The target is 4,4'-diaponeurosporenoate glycosyltransferase, or possibly one domain of it: MSVIERVGVVVPARDEAALLPRCLGALDAATEWLRVKRPHVRVSVMVVLDSCVDASAVAVGRHPDVLIAPTSAGNVGAARQTGVRRLVVAAAPDWFATTDADSAVPVDWLVHQVDAAASGLHLLLGTVVPDDTEITAPQFARWQARHSDGDGHGYVYGANLGFSRRALDATGGFRPLPAHEDVDFAERVKAVGLRWAASAALPVLTSARTIGRTPDGFAGYLRDDLDGRPVRGA

The starting binder is a nanobody (VHH), numbered sequentially along its chain: QVQLVESGGGLVRPGGSLRLSCAASGSLLSLIFVGWYRQAPGKQRELVARINYLGSTKYADSVKGRFTISRDNAKNAVYLQMNSLKPEDTAVYYCNAISFYNPSEDYWGQGTQVTVSS

This is the structural model for those sequences.
Amino acid sequence: MSVIERVGVVVPARDEAALLPRCLGALDAATEWLRVKRPHVRVSVMVVLDSCVDASAVAVGRHPDVLIAPTSAGNVGAARQTGVRRLVVAAAPDWFATTDADSAVPVDWLVHQVDAAASGLHLLLGTVVPDDTEITAPQFARWQARHSDGDGHGYVYGANLGFSRRALDATGGFRPLPAHEDVDFAERVKAVGLRWAASAALPVLTSARTIGRTPDGFAGYLRDDLDGRPVRGA
Amino acid sequence: QVQLVESGGGLVRPGGSLRLSCAASGSLLSLIFVGWYRQAPGKQRELVARINYLGSTKYADSVKGRFTISRDNAKNAVYLQMNSLKPEDTAVYYCNAISFYNPSEDYWGQGTQVTVSS
């Protein structure tokens, strides 16, 4: 069993002043719960403000223990890479986790991450759940049906991703791809031969309100795939 | 496995009020969403109200302003306060939940009857 002493959380943010308070509030609650359940583990949270022109920095400033790194890349892979590299210097984490500024982690999220790390994993692939107050009941049911595989699922979400310092070092981290930078990273960790698992428990709640920011992003997925009826080929 | 037990249904006059309760086995902290659905005879089950673990809520248009969903983590219960009841609110009301630990599965209570009649 690996000893985990320091966890670093990276949150890329681009113009999320409205949702950052909920994201950081959920991280505060998860951090407090981890302190109760695993008191030897320290948590550092890094928000990467990527090309922000709104009040995102003010929202983060209300959380004085949260570290801030600005970037102008306009790219989530580059933002995550900036975050992990800054955390290596600032806090030297044994384990890293990523979530997104439009998302809210479960209270048990960090305990789950730490326990996965302690079990000898180098990569933990989690899932997301859309905020059902933002979508229709049929849309939510279709999301549930697509995510019914349970543990061992085939999804990669940057909003719910955990990995060891060793996985970071062996792969070099995130690349500034136009899409699927999280899938690219996960596949490179698997290719090195490090132990990994996919968990369906403790999905991260994510917002569907950012429709149209990217056609290939989570919001685009919800709009395009969940509105259609499944049609069998033939 | 999550078990849900509804209570608080009954007969009420138009314009009256009822408060439904949903008690969950285990902790409400293990539930992502808790909601109320209703089904009138010959009709499909429809969403009435939902609340997520952060306290955000959603209501059917037909009940907005009259019904309020809330959760009480200390009492391990979710409530539906129903005011200004109308005959068209007559239905069996079901509690529904989705767990953090089995998020692909819906859990349902047995239902409680609400009848709005003179």

The site includes the target's strand residues V129 and L205, helix residues such as R22, D108, D132, F140 and Q144, and loops that include A104 to V107 and A200 to P203. All three of the nanobody's CDR loops reach it. Every structure here is computed, and every statement about binding rests on a prediction for the interface, with nothing measured. Substitutions are always in the binder, and each variant is compared with the baseline, the leading design at that point.

S104A, in CDR3, is predicted to leave binding about the same. Serine rests against the target's S148, and alanine does likewise, so the hydroxyl appears to add little. The starting design remains the baseline.

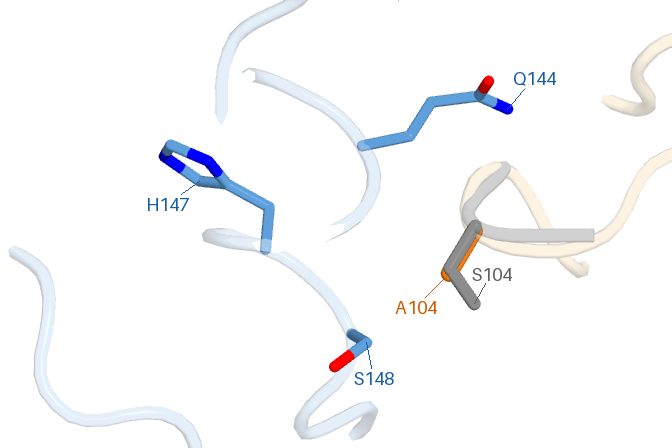
S104A near the target's Q144, H147 and S148, with the old side chain gray, the new one orange and target residues blue. Dashes in these pictures mark polar contacts in a single prediction; some don't hold up in repeat predictions, and the text doesn't count them.

Y53F, in CDR2, is predicted to strengthen binding. The tyrosine hydrogen-bonds to the backbone of the target's A104 and V105 and lies against L205. Phenylalanine gives up that bonding but makes nonpolar contact with the target's A104, V105, P106 and L205, while the binder's L54 also reaches target A104. A plausible reading is that this patch rewards close hydrophobic contact more than a hydroxyl, which must shed water to bind. Y53F joins the baseline.

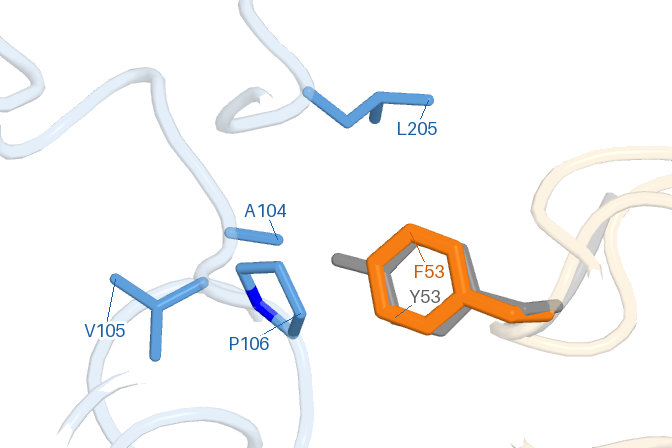
Y53F beside the target's A104, V105, P106 and L205.

With Y101R in CDR3, binding is predicted to weaken. Tyrosine hydrogen-bonds to the target's D108 and leans on A201 and L202, whereas arginine only grazes A201. Arginine might seem a natural partner for aspartate, but no salt bridge appears and the ring's contacts are lost. Y101 stays.

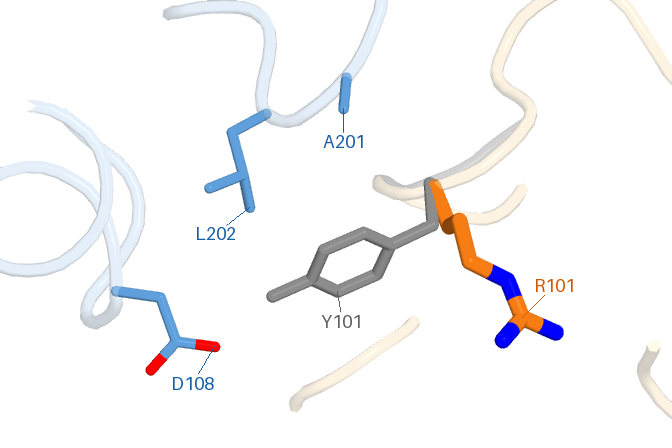
Y101R with the target's D108, A201 and L202.

T57F/S104A makes no appreciable difference to predicted binding. In CDR2, phenylalanine at 57 skims the target's T133 just as threonine does, so the extra bulk finds little use. Alanine at 104 keeps the contact with target S148, and the binder's I32 picks up target V129. Neither substitution is adopted.

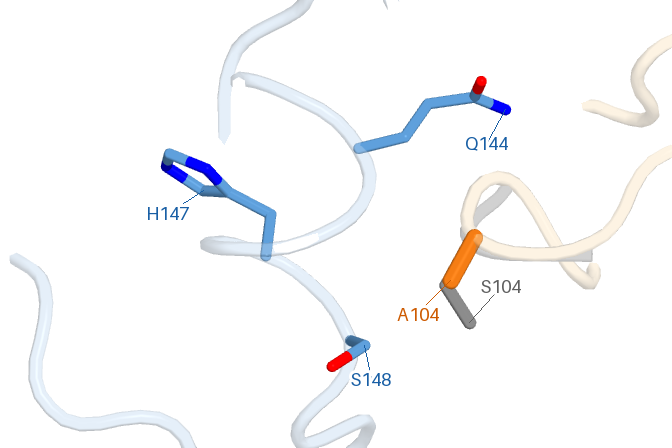
The S104A substitution of T57F/S104A, near the target's Q144, H147 and S148.

S56Y, also in CDR2, is predicted to diminish binding. Serine has only a glancing contact with the target's T133, and tyrosine trades it for an equally faint one with R22. The ring gains no firm partner, though these contacts do not explain the decline. The baseline keeps S56.

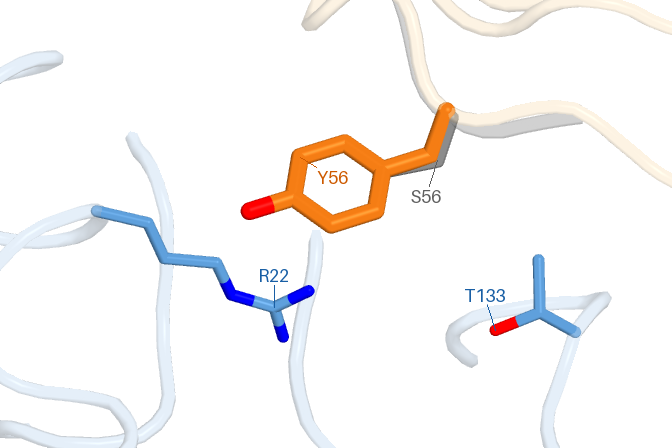
S56Y with the target's R22 and T133.

For L54A/Y101R, binding is predicted to weaken sharply. In the baseline, L54 of CDR2 lies against the target's R22 and A104, while Y101 engages D108, A201 and L202. The variant cannot be placed reliably on the target, so its contacts are unknown. Y101R alone costs less, which suggests that shortening the leucine adds to the damage. The pair is discarded.

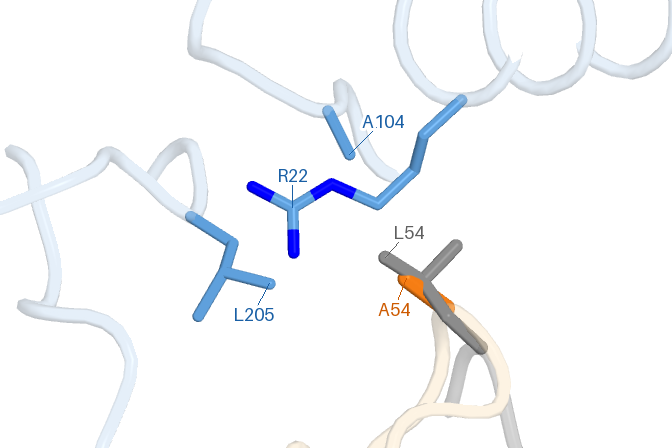
The L54A substitution of L54A/Y101R, with the target's R22, A104 and L205.

F33V/S104A is predicted to boost binding. F33, in CDR1, contacts the target's V129, D132 and F140, while the smaller valine only brushes D132. Alanine at 104 still meets target S148. Nearby, the binder's R50 gains side-chain contact and a hydrogen bond to the backbone of target D132, a backbone bond that K58 loses, and I32 shifts from target P203 to V129.

Since S104A alone is neutral, F33V is the likelier cause, perhaps because removing the ring lets its neighbors settle more favorably. Both substitutions enter the baseline.

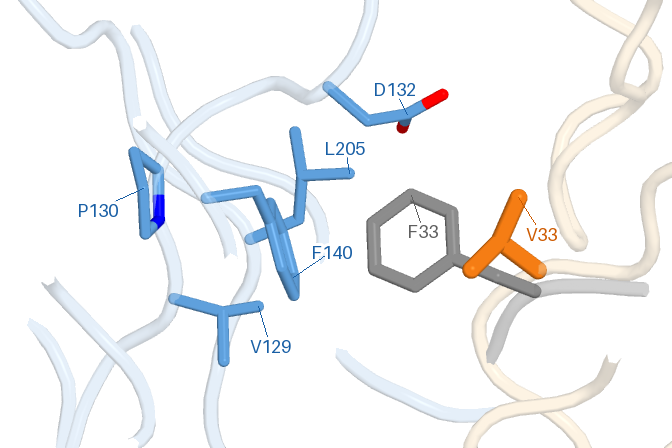
The F33V substitution of F33V/S104A, among the target's V129, P130, D132, F140 and L205.

N52Y/F100W is predicted to diminish binding greatly. N52, in CDR2, sits against the target's D132 and hydrogen-bonds to it. F100, in CDR3, nestles among target P106, L202 and P203 and forms a backbone-to-backbone hydrogen bond with L202. With both side chains enlarged, no dependable model of the complex emerges. Crowding is a reasonable guess, but neither substitution can be singled out, and both are dropped.

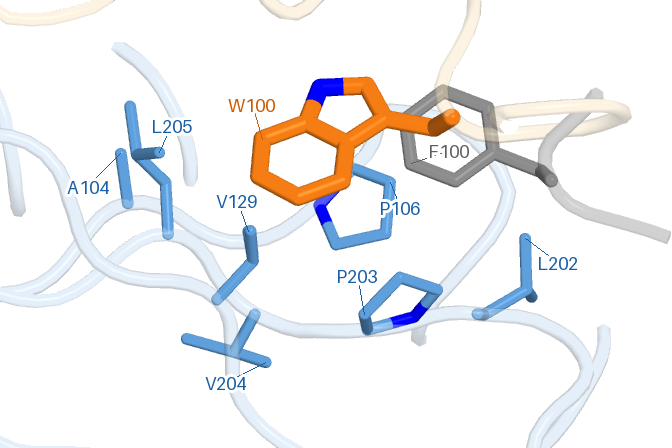
The F100W substitution of N52Y/F100W, with target residues including P106, L202, P203 and L205.

A steep fall in binding is predicted for F53L/S56R. F53 covers the target's A104, V105 and L205, while S56 is in marginal contact with T133. The variant's position on the target is too uncertain to interpret. Loss of the flat ring, a long charged side chain at 56, or both could be responsible. The baseline stands.

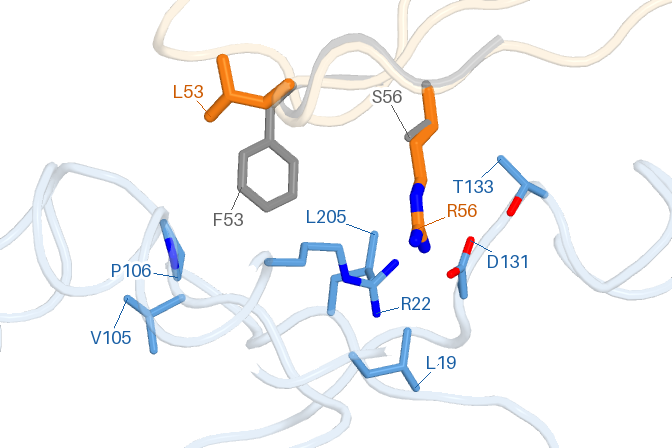
F53L/S56R laid onto the earlier design's pose, with target residues including R22, V105, T133 and L205.

Y101N/E105Y, a double change in CDR3, is predicted to weaken binding. Asparagine loses tyrosine's hydrogen bond to the target's D108 and its contact with L202, managing only a light touch on A201. At binder position 105, both glutamate and tyrosine merely skirt target Q144. The resemblance to Y101R points toward position 101, although this pair does not separate the two effects. Neither is kept.

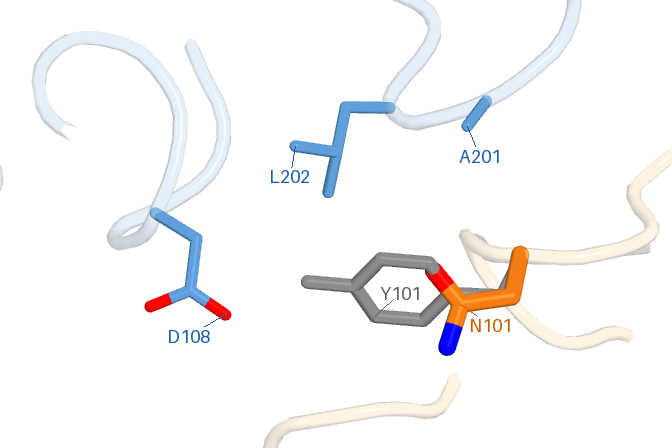
The Y101N substitution of Y101N/E105Y, with the target's D108, A201 and L202.

S30N, in CDR1, leaves predicted binding essentially unchanged. Serine has no consistent contact with the target, and asparagine just reaches the edge of D108. This position seems peripheral enough to accept either small polar residue, and S30 remains.

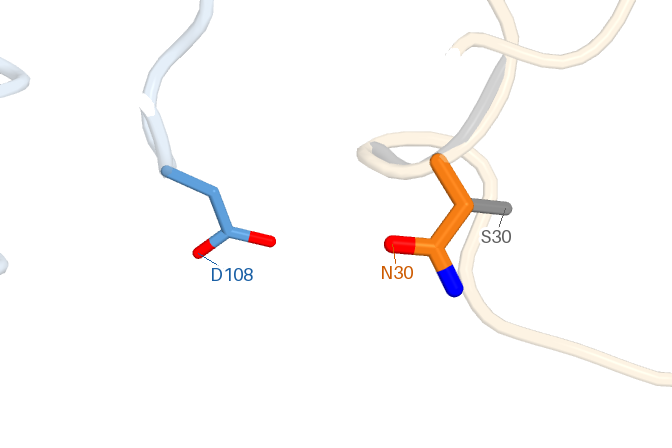
S30N near the target's D108.

R50N, in CDR2, is predicted to weaken binding severely. Arginine lies along the target's D132, forms a salt bridge with it and hydrogen-bonds to the backbone of D132 and I135. The shorter, uncharged asparagine makes no lasting target contact. The binder's N52 also loses its hold on D132, and I32 leaves target V129, suggesting that arginine helps organize this part of the interface. R50 is retained.

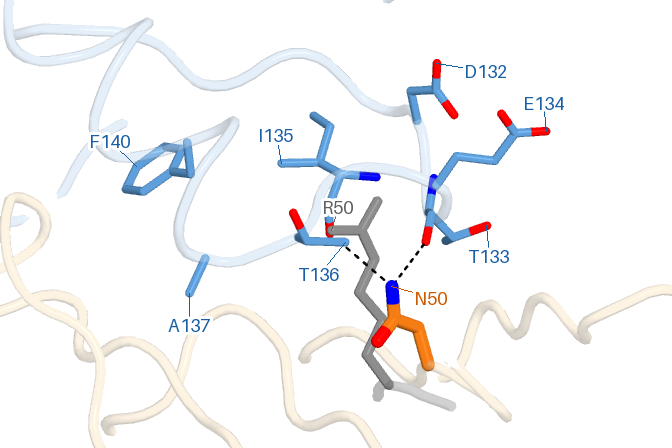
R50N beside the target's D132 to A137 and F140.

V34I, in CDR1, is predicted to strengthen binding. Neither side chain has a steady target contact, so the effect is probably indirect. This position usually points into the nanobody's core, where an added methyl group could nudge the surrounding residues. The binder's V33 now rests against target D132, and framework residue L47 meets target A137. However, R50 loses its D132 contacts, including the salt bridge, so the contacts do not fully account for the gain. V34I is carried forward.

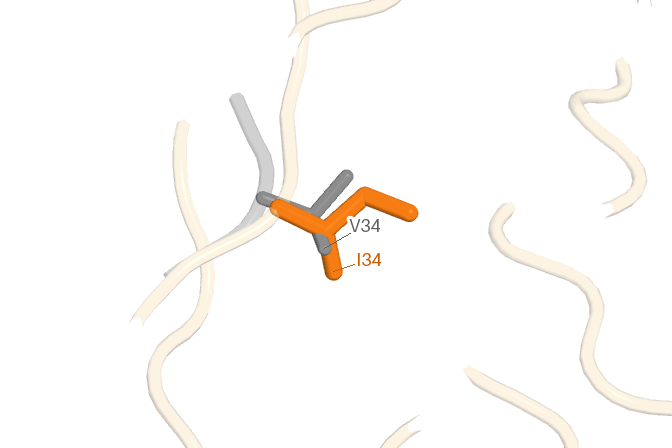
V34I, with no target residue close enough to be drawn.

F53L on its own is predicted to diminish binding sharply. Phenylalanine spans the target's A104, V105 and L205, but leucine retains only A104. The interface also shifts: the binder's L47, N52 and L54 lose close contact with target A137, D132 and R22, respectively. There are gains, with L29 meeting target V107, N52 hydrogen-bonding to target D131 and R50 recovering its salt bridge, but they do not compensate. Hydrophobicity alone appears insufficient at 53, where the ring's breadth seems to matter. F53 stays.

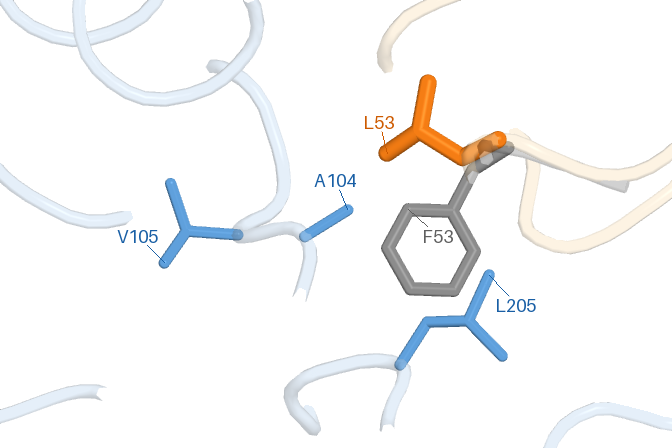
F53L with the target's A104, V105 and L205, the old binder laid onto the new pose.

With Y101P, the prediction is for much weaker binding. Tyrosine hydrogen-bonds to the target's D108 and lies against D108 and L202, whereas the proline variant yields no trustworthy arrangement of the complex. Proline lacks both the aromatic ring and the hydroxyl, and its constrained backbone may also distort CDR3 next to F100. The substitution is set aside.

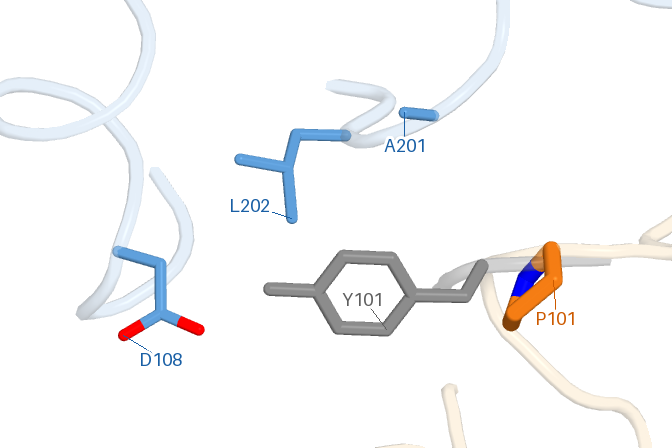
Y101P with the target's D108, A201 and L202.

A104S, which restores the original CDR3 serine, is predicted to have little effect on binding. Both residues contact the target's S148. This reversal supports the view that the gain from F33V/S104A comes from F33V. The baseline keeps alanine.

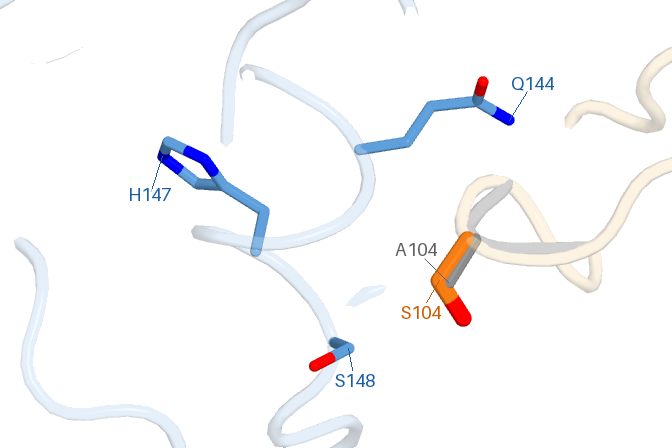
A104S near the target's Q144, H147 and S148.

D106E, in CDR3, is predicted to diminish binding. Aspartate hydrogen-bonds to the target's Q144, while glutamate loses that bond and only grazes A141. The charge is the same, so the extra methylene probably carries the carboxylate out of position. D106 is kept.

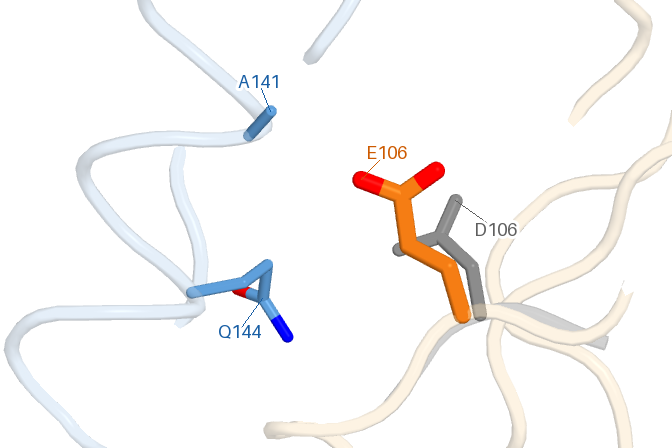
D106E with the target's A141 and Q144.

The best design overall carries F33V/V34I/Y53F/S104A. Its interface is modelled with confidence, and it is predicted to bind far more strongly than the starting nanobody: QVQLVESGGGLVRPGGSLRLSCAASGSLLSLIVIGWYRQAPGKQRELVARINFLGSTKYADSVKGRFTISRDNAKNAVYLQMNSLKPEDTAVYYCNAISFYNPAEDYWGQGTQVTVSS

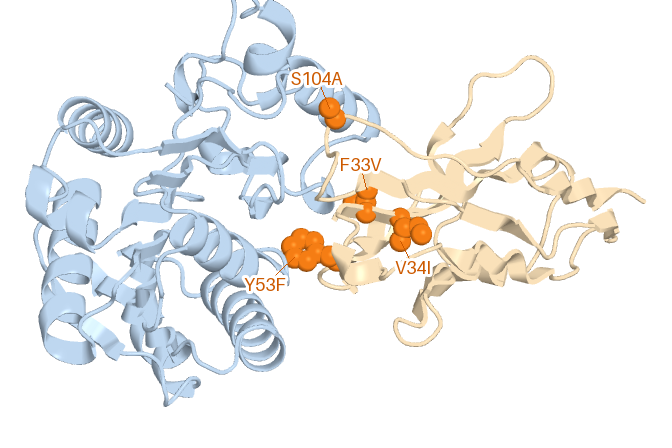
The whole final complex, with the target pale blue, the binder pale orange and side chains that differ from the start shown as orange spheres.

Against this target, the predictions favor aromatic residues matched to their surroundings. Binder position 53 does best with phenylalanine over the target's A104, V105 and L205, ahead of tyrosine and leucine. Position 101 favors tyrosine, which combines a hydrogen bond to target D108 with contact to L202. F100, against target P106, L202 and P203, and L54, against target R22 and A104, also carry the interface, although each is changed only alongside another substitution.

Around the target's D132, the predictions favor a compact valine at binder position 33, with isoleucine behind it at 34. N52 supplies a hydrogen bond there and is also tested only in a pair. Arginine is strongly preferred to asparagine at 50, even though its salt bridge is absent from the final model. Toward target Q144, position 106 favors the short reach of aspartate. The binder's I32, L47, K58, I98 and P103 add contacts whose importance is untested, while position 104 accepts serine or alanine and position 30 accepts serine or asparagine.

The predictions argue against removing the ring at 53 or 101, shortening R50, lengthening D106, placing tyrosine at 56, or enlarging 52 and 100 together. They favor side chains that fit their patch of the target, even when that means giving up some bulk or a hydrogen bond.